An arginine at the start of a helix, just past a glycine-rich loop, is the landmark of this site on a bacterial acylphosphatase. Around it lie a second arginine and several aromatic rings, including the phenylalanine that ends the target's chain.

Target sequence: MSAERLRRVHGVVHGFVQGVGFRAYARRQAATCGVSGWVRNRADGAVEFCAEGSVTAVEEYLTAMRRGPGYSEVEQVAVLKDEFIELPSGNGFEIRF

The starting design is a minibinder of 63 residues in three helices: HPPLSPEFRAQSDRLYDRYYAAKAAGDPKGVIEALRDMYDFAGDEDERRIILIEFIAVLRSLA

Folding the sequences together gives this model.
Amino acid sequence: MSAERLRRVHGVVHGFVQGVGFRAYARRQAATCGVSGWVRNRADGAVEFCAEGSVTAVEEYLTAMRRGPGYSEVEQVAVLKDEFIELPSGNGFEIRF
Amino acid sequence: HPPLSPEFRAQSDRLYDRYYAAKAAGDPKGVIEALRDMYDFAGDEDERRIILIEFIAVLRSLA
């Protein structure tokens, strides 16, 4: 049973989310929640991320993404893909520009 | 946290738009200038650090 099943989410955060410390916040939240993945800015003004970990860890991470850091205004977190996985695809959490 | 002013948001958006336009144009000089202005404008130390890392990466790619 488990050892929890692994979950991977690919999402996009819409709102006033660039230039407000969102990527650093996302990395801190990833460490707190125990997820691996990445975060980056998109040319359309959104922040895009991938988060992988236990089901619970990913759910906590999504909650943190919906909140955002204090200067941000998160309007929506759009989940583009949300799947169970059998093996981790990597470790660590990377900020991309 | 108090919300950032509409003026701050508008200037931030203009700077990021400059960066993305220069990137799309394949204009590394424009990218460097945008990143420099973004660094000077940033009101957050974490943002400045992330911008600096990208600035160094762009410079390295020109060497």

All structures and outcomes here are computed, so each statement about binding is a prediction from a modelled interface and not a measurement.

At the start, the binder's opening loop and first helix lie against target Phe16 and Tyr71, its third helix runs past target Arg23 and Arg28, and all three helices touch target Phe97. Each trial makes one change to the incumbent, the best design so far, and is judged against it.

Q: Binder Glu54, in the third helix, rests against target Phe97. What does E54R do?

A: It is predicted to weaken binding greatly, and the starting design stays. The variant has no reliable modelled placement. Target Arg23 is nearby, so reversing the charge may put two positive groups too close together.

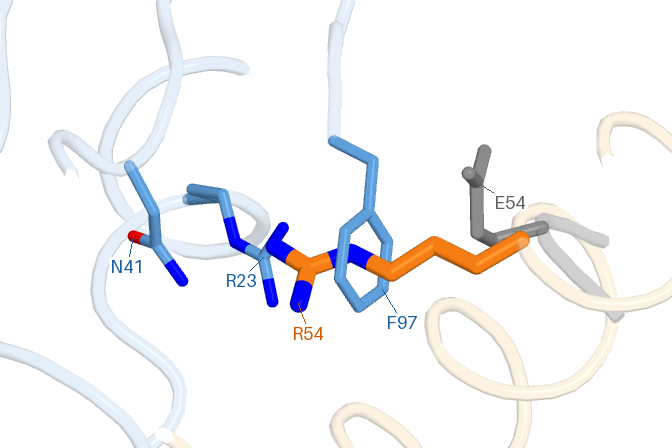
E54R overlaid on the incumbent's pose, with the old side chain gray, the new one orange, and target Arg23, Asn41 and Phe97 blue. Throughout, dashed lines are the polar contacts of just the one model drawn; the text follows the consensus of the predictions, so the two can differ.

Q: Binder Glu47, in the third helix, touches target Gly19 and Gly21, hydrogen-bonds to the Gly21 backbone and forms a salt bridge with Arg23. How does E47Q fare?

A: It is expected to hurt badly, and no dependable pose emerges. Glutamine keeps the shape and can still form hydrogen bonds, which suggests that the negative charge is what matters.

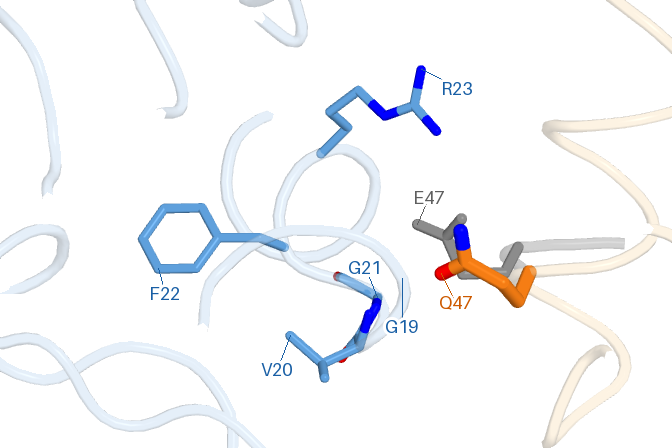
E47Q overlaid on the incumbent's pose beside target Gly19 through Arg23.

Q: Binder Asp44, in the loop before the third helix, only grazes target Gly21. What follows from D44F?

A: It is predicted to strengthen binding, and the variant becomes the incumbent. Phe44 lies against target Gly19, Val20 and Tyr71. The ring probably covers a nonpolar patch that the short, charged aspartate could not use.

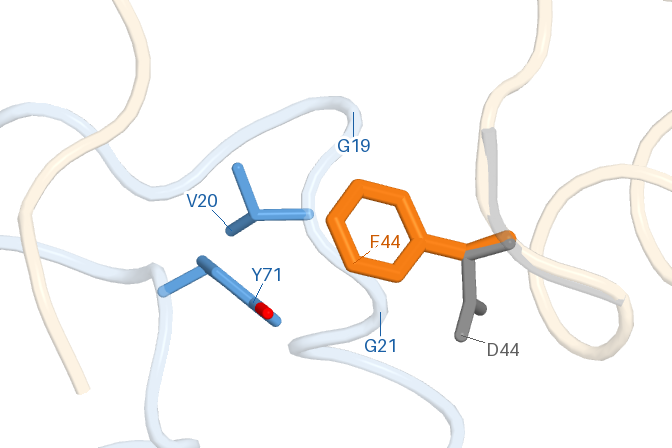
D44F with target Gly19, Val20, Gly21 and Tyr71.

Q: Binder Asp46, in the third helix, touches target Ala24 and forms a salt bridge with target Arg28. What does D46F do?

A: Predicted binding falls sharply, and the binder cannot be placed with confidence. A phenyl ring cannot form the salt bridge, and its bulk may also fit poorly against the target helix.

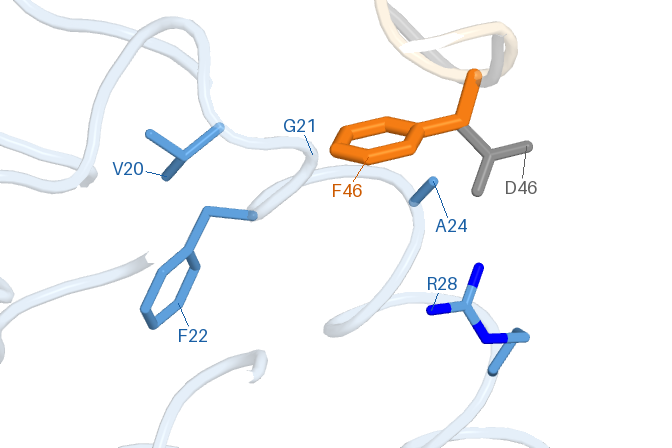
D46F overlaid on the incumbent's pose near target Gly21, Ala24 and Arg28.

Q: Binder Tyr19, in the first helix, leans on target Phe97. How does Y19K compare?

A: It is expected to hurt a great deal, leaving the pose uncertain. Lysine may be a poor substitute for a broad ring, either against the target or among the binder's own helices.

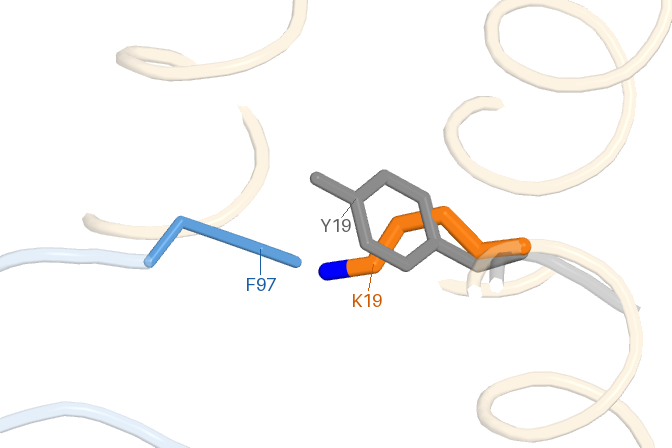
Y19K overlaid on the incumbent's pose next to target Phe97.

Q: Binder Asp46 still meets target Ala24 and pairs with Arg28. What happens with D46I?

A: The change is predicted to weaken binding severely. Ile46 keeps the contact with target Ala24, but the salt bridge is gone. Nonpolar contact here apparently cannot make up for the charge pair.

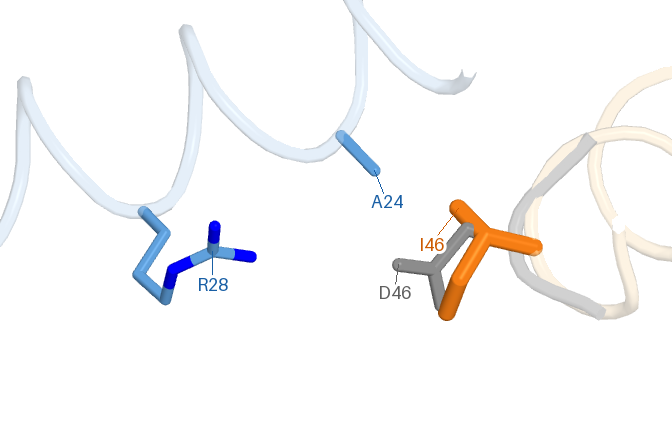
D46I with target Ala24 and Arg28.

Q: D46N puts an amide in place of the binder carboxylate that faces target Ala24 and Arg28. What is the result?

A: A large loss of binding is predicted, with no trustworthy pose. Asparagine is nearly the size of aspartate, so bulk is an unlikely cause. The simplest reading of all three substitutions is that target Arg28 needs a negative partner.

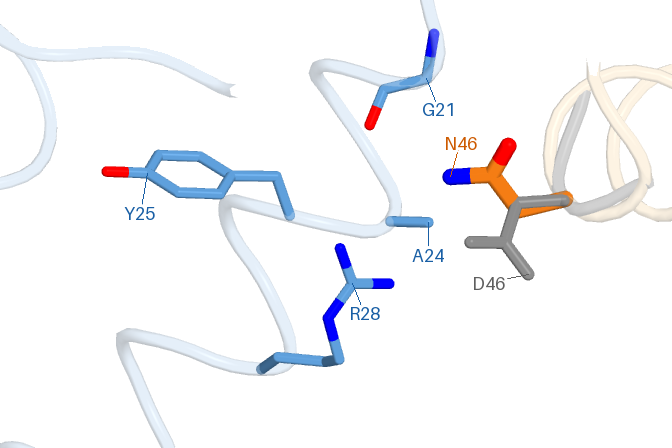
D46N overlaid on the incumbent's pose near target Ala24, Tyr25 and Arg28.

Q: Binder Glu54 lies against target Phe97. What does shortening it by one carbon, E54D, do?

A: It is expected to hurt greatly, and the binder's placement becomes unreliable. The charge is unchanged, so charge alone cannot explain this position. Glutamate's length may be needed to meet the ring and hold the acid in a suitable spot.

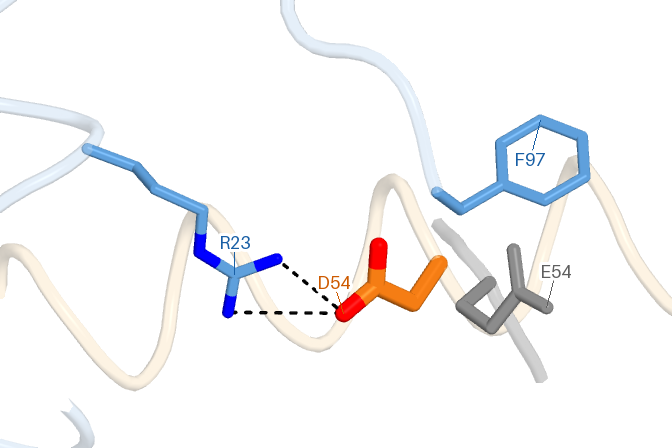
E54D with target Arg23 and Phe97.

Q: Binder Glu47 still engages the target's Gly21 backbone and Arg23. How does E47Q fare now that the binder carries Phe44?

A: Again it is predicted to weaken binding greatly, with no dependable pose. The added ring does not appear to compensate for the missing charge.

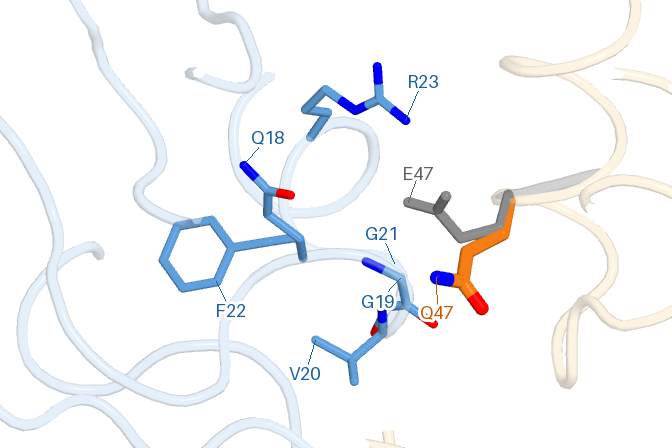
E47Q overlaid on the incumbent's pose beside target Gln18 through Arg23.

Q: Binder Leu4, in the opening loop, touches target Phe16 and Tyr71. What comes of L4P?

A: It is expected to hurt, though less than the earlier losses. Pro4 touches the same two rings, so the contacts do not explain the difference. Proline may cover them less fully or restrict the loop's shape.

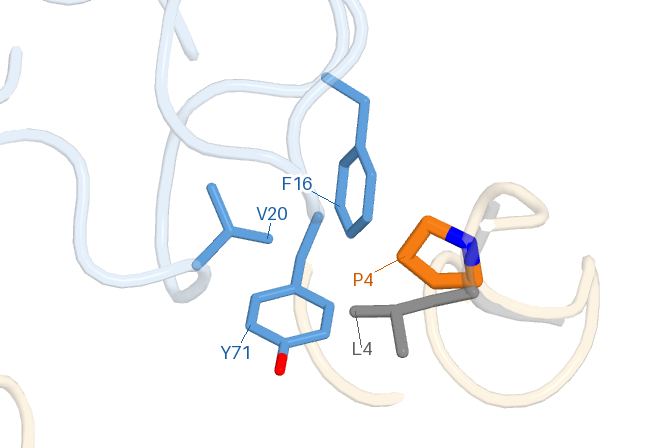
L4P with target Phe16, Val20 and Tyr71.

Q: Binder Glu47 reaches both the target's Gly21 backbone and Arg23. What does E47S, which offers a small hydroxyl, do?

A: Predicted binding drops steeply, and the model settles on no clear placement. Serine is neutral and probably too short to take over either interaction.

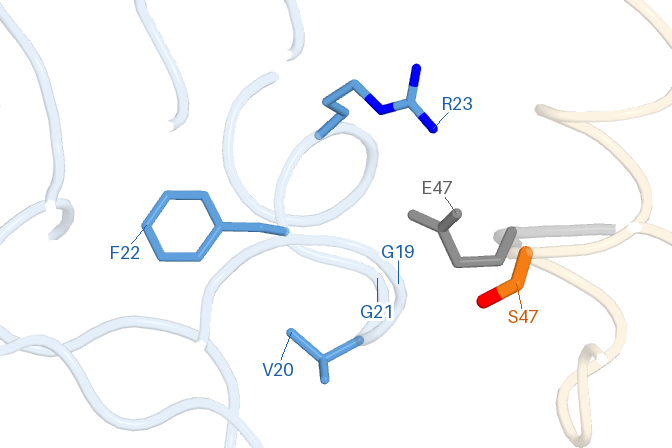
E47S overlaid on the incumbent's pose near target Gly19, Gly21 and Arg23.

Q: Binder Arg9, in the first helix, lies against target Phe16. What is the effect of R9Q?

A: It is predicted to weaken binding by a wide margin, and the pose is uncertain. Arginine's flat, positive head suits aromatic rings, and target Glu73 is also close. The shorter, neutral glutamine may give up both attractions.

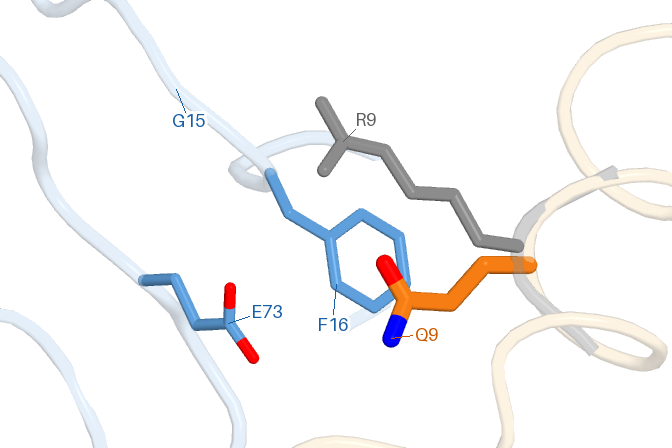
R9Q overlaid on the incumbent's pose near target Gly15, Phe16 and Glu73.

Q: Binder Leu35, in the second helix, touches target Phe97. How does L35W fare?

A: It is expected to hurt badly, and no reliable complex is modelled. The much larger tryptophan may crowd the target's ring or push the binder's helices apart.

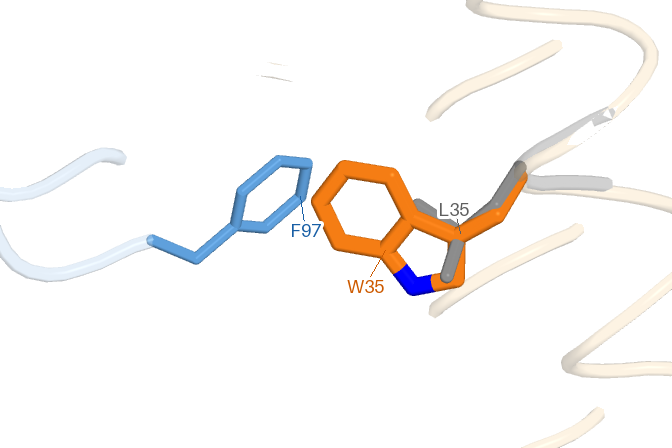
L35W overlaid on the incumbent's pose next to target Phe97.

Q: Binder Tyr20, in the first helix, rests on target Arg42 and Ala43 and hydrogen-bonds to the backbone of target Asn41. What does Y20A do?

A: Binding is predicted to be far weaker, with the placement in doubt. Alanine has neither ring nor hydroxyl, so it probably loses the packing and the hydrogen bond together.

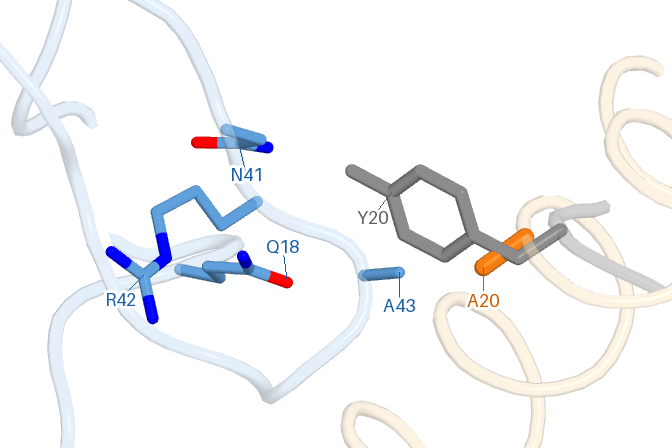
Y20A with target Gln18, Asn41, Arg42 and Ala43.

Q: E47I puts a branched hydrocarbon where the binder's glutamate meets target Gly19, Gly21 and Arg23. What follows?

A: The change is expected to hurt severely and yields no convincing pose. Isoleucine's side chain can form neither a hydrogen bond nor a salt bridge, which likely leaves the target's polar groups without a partner.

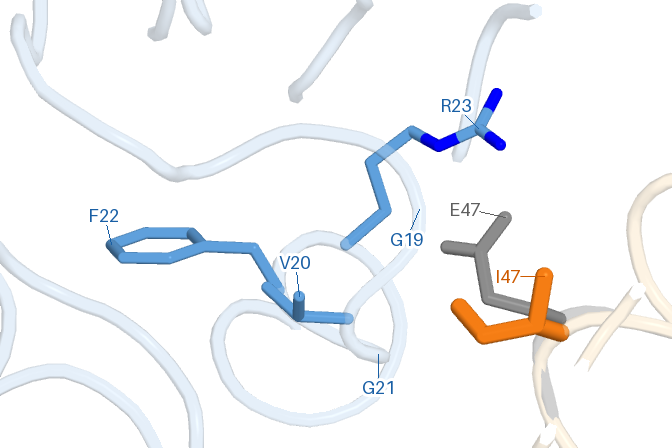
E47I overlaid on the incumbent's pose beside target Gly19 through Arg23.

Q: Binder Glu54 contacts target Phe97. What happens with E54M, a nonpolar side chain of similar length?

A: It is predicted to weaken binding greatly, and the pose is unresolved. Methionine usually suits aromatic neighbours, so packing alone seems insufficient. Taken with the arginine and aspartate results, this suggests a need for both reach and negative charge, perhaps because target Arg23 is near.

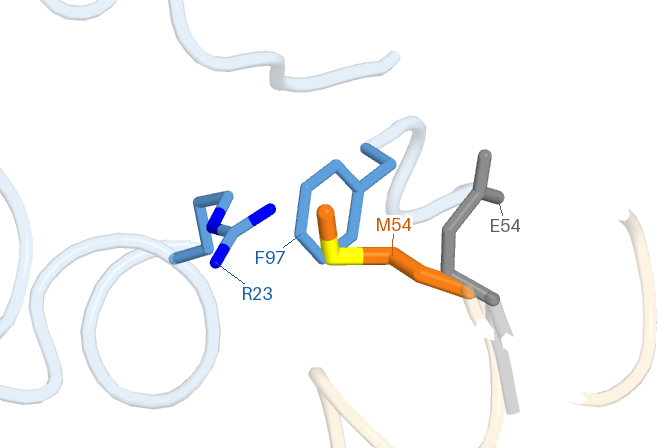
E54M overlaid on the incumbent's pose near target Arg23 and Phe97.

Q: Binder Asp13, in the first helix, makes no consistent contact with the target. What does D13R do?

A: It is predicted to strengthen binding greatly, and it joins D44F in the new incumbent. Arg13 has no consistent target contact either, but the interface shifts. Binder Tyr20 now touches and hydrogen-bonds to target Gln18, and binder Ile50 reaches target Ala24, while binder Tyr19, Leu35 and Met38 leave target Phe97. The effect therefore seems indirect, perhaps arising from altered charge balance or a steadier helix. The contacts do not settle the cause.

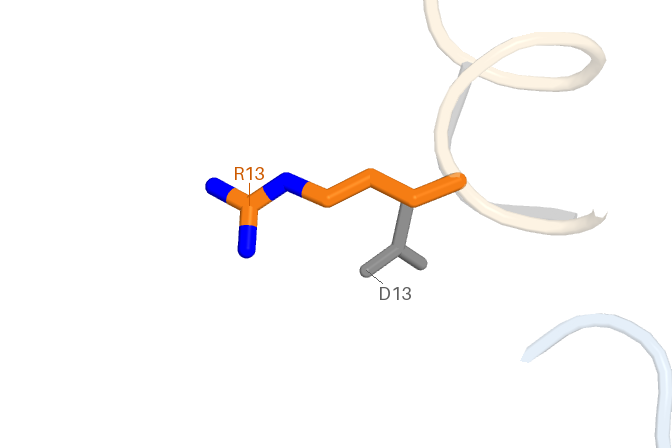
D13R, with no target residue close enough to be drawn.

Q: In this incumbent, binder Glu47 touches target Gly19, hydrogen-bonds to the Gly21 backbone and pairs with Arg23. How does E47Y compare?

A: It is expected to hurt greatly. Tyr47 keeps only the Gly19 contact, and binder Ile50 loses target Arg23. Binder Tyr16 gains contact with target Gln18 and a hydrogen bond to target Asn41, but these apparently cannot replace the carboxylate's interactions.

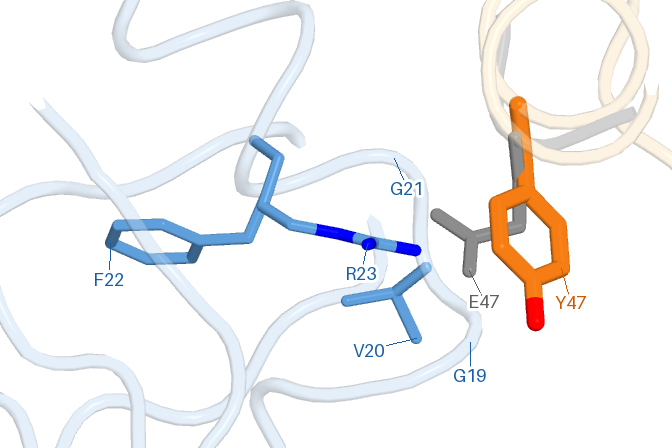
E47Y with target Gly19 through Arg23.

Q: Binder Leu59, late in the third helix, has no lasting contact with the target. What comes of L59A?

A: Predicted binding is essentially unchanged, and the incumbent stays. Ala59 also makes no lasting contact, so trimming this side chain probably leaves the interface undisturbed.

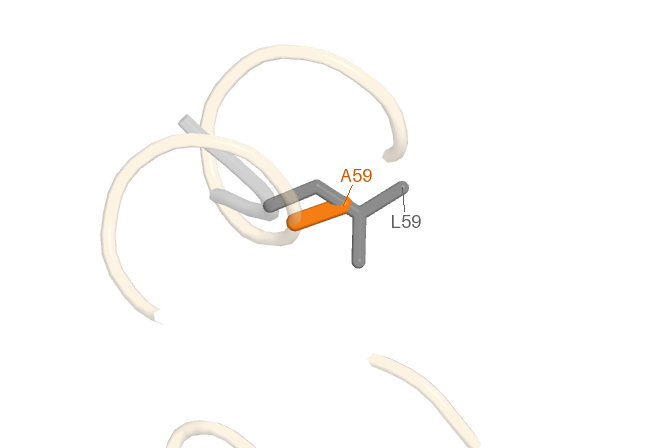
L59A, with no target residue near enough to appear.

The best design overall carries D44F and D13R and is predicted to bind far better than the start, with a confidently modelled interface.

Final sequence: HPPLSPEFRAQSRRLYDRYYAAKAAGDPKGVIEALRDMYDFAGFEDERRIILIEFIAVLRSLA

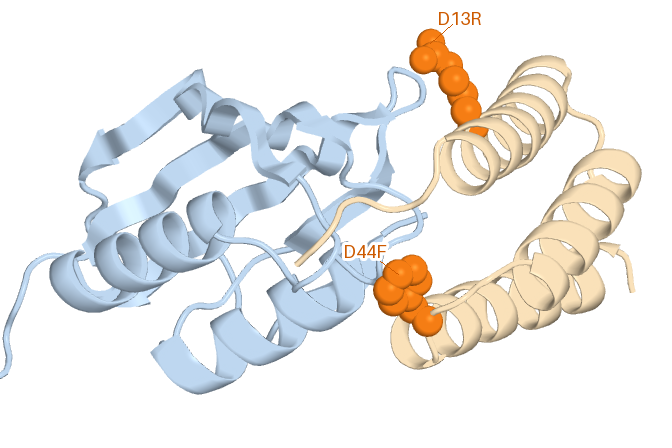
The final complex, with the target pale blue, the binder pale orange and the side chains from D13R and D44F as orange spheres.

The predictions favor a binder that brings well-placed acids to this target's arginines. Binder Glu47 should meet target Arg23 and the Gly21 backbone, and binder Asp46 should pair with target Arg28. Every neutral replacement tried at either position is expected to hurt greatly, even the matching amide. Binder position 54, beside target Phe97, favors glutamate over a shorter acid, a nonpolar chain or a positive one.

Around these acids, the predictions favor broad side chains that cover the target's surface: binder Phe44 on target Val20 and Tyr71, binder Leu4 on target Phe16 and Tyr71, and binder Tyr20 on target Gln18, Arg42 and Ala43. They also favor arginine at binder position 9, which in the final model touches target Phe16 and forms a salt bridge with Glu73, and at position 13, where the benefit seems indirect. They argue against removing the interface charges, trimming binder Tyr20 to alanine, or placing proline at binder position 4, lysine at 19 or tryptophan at 35. An added ring is expected to help where it reaches nonpolar surface at little cost, and to hurt where it displaces a salt bridge.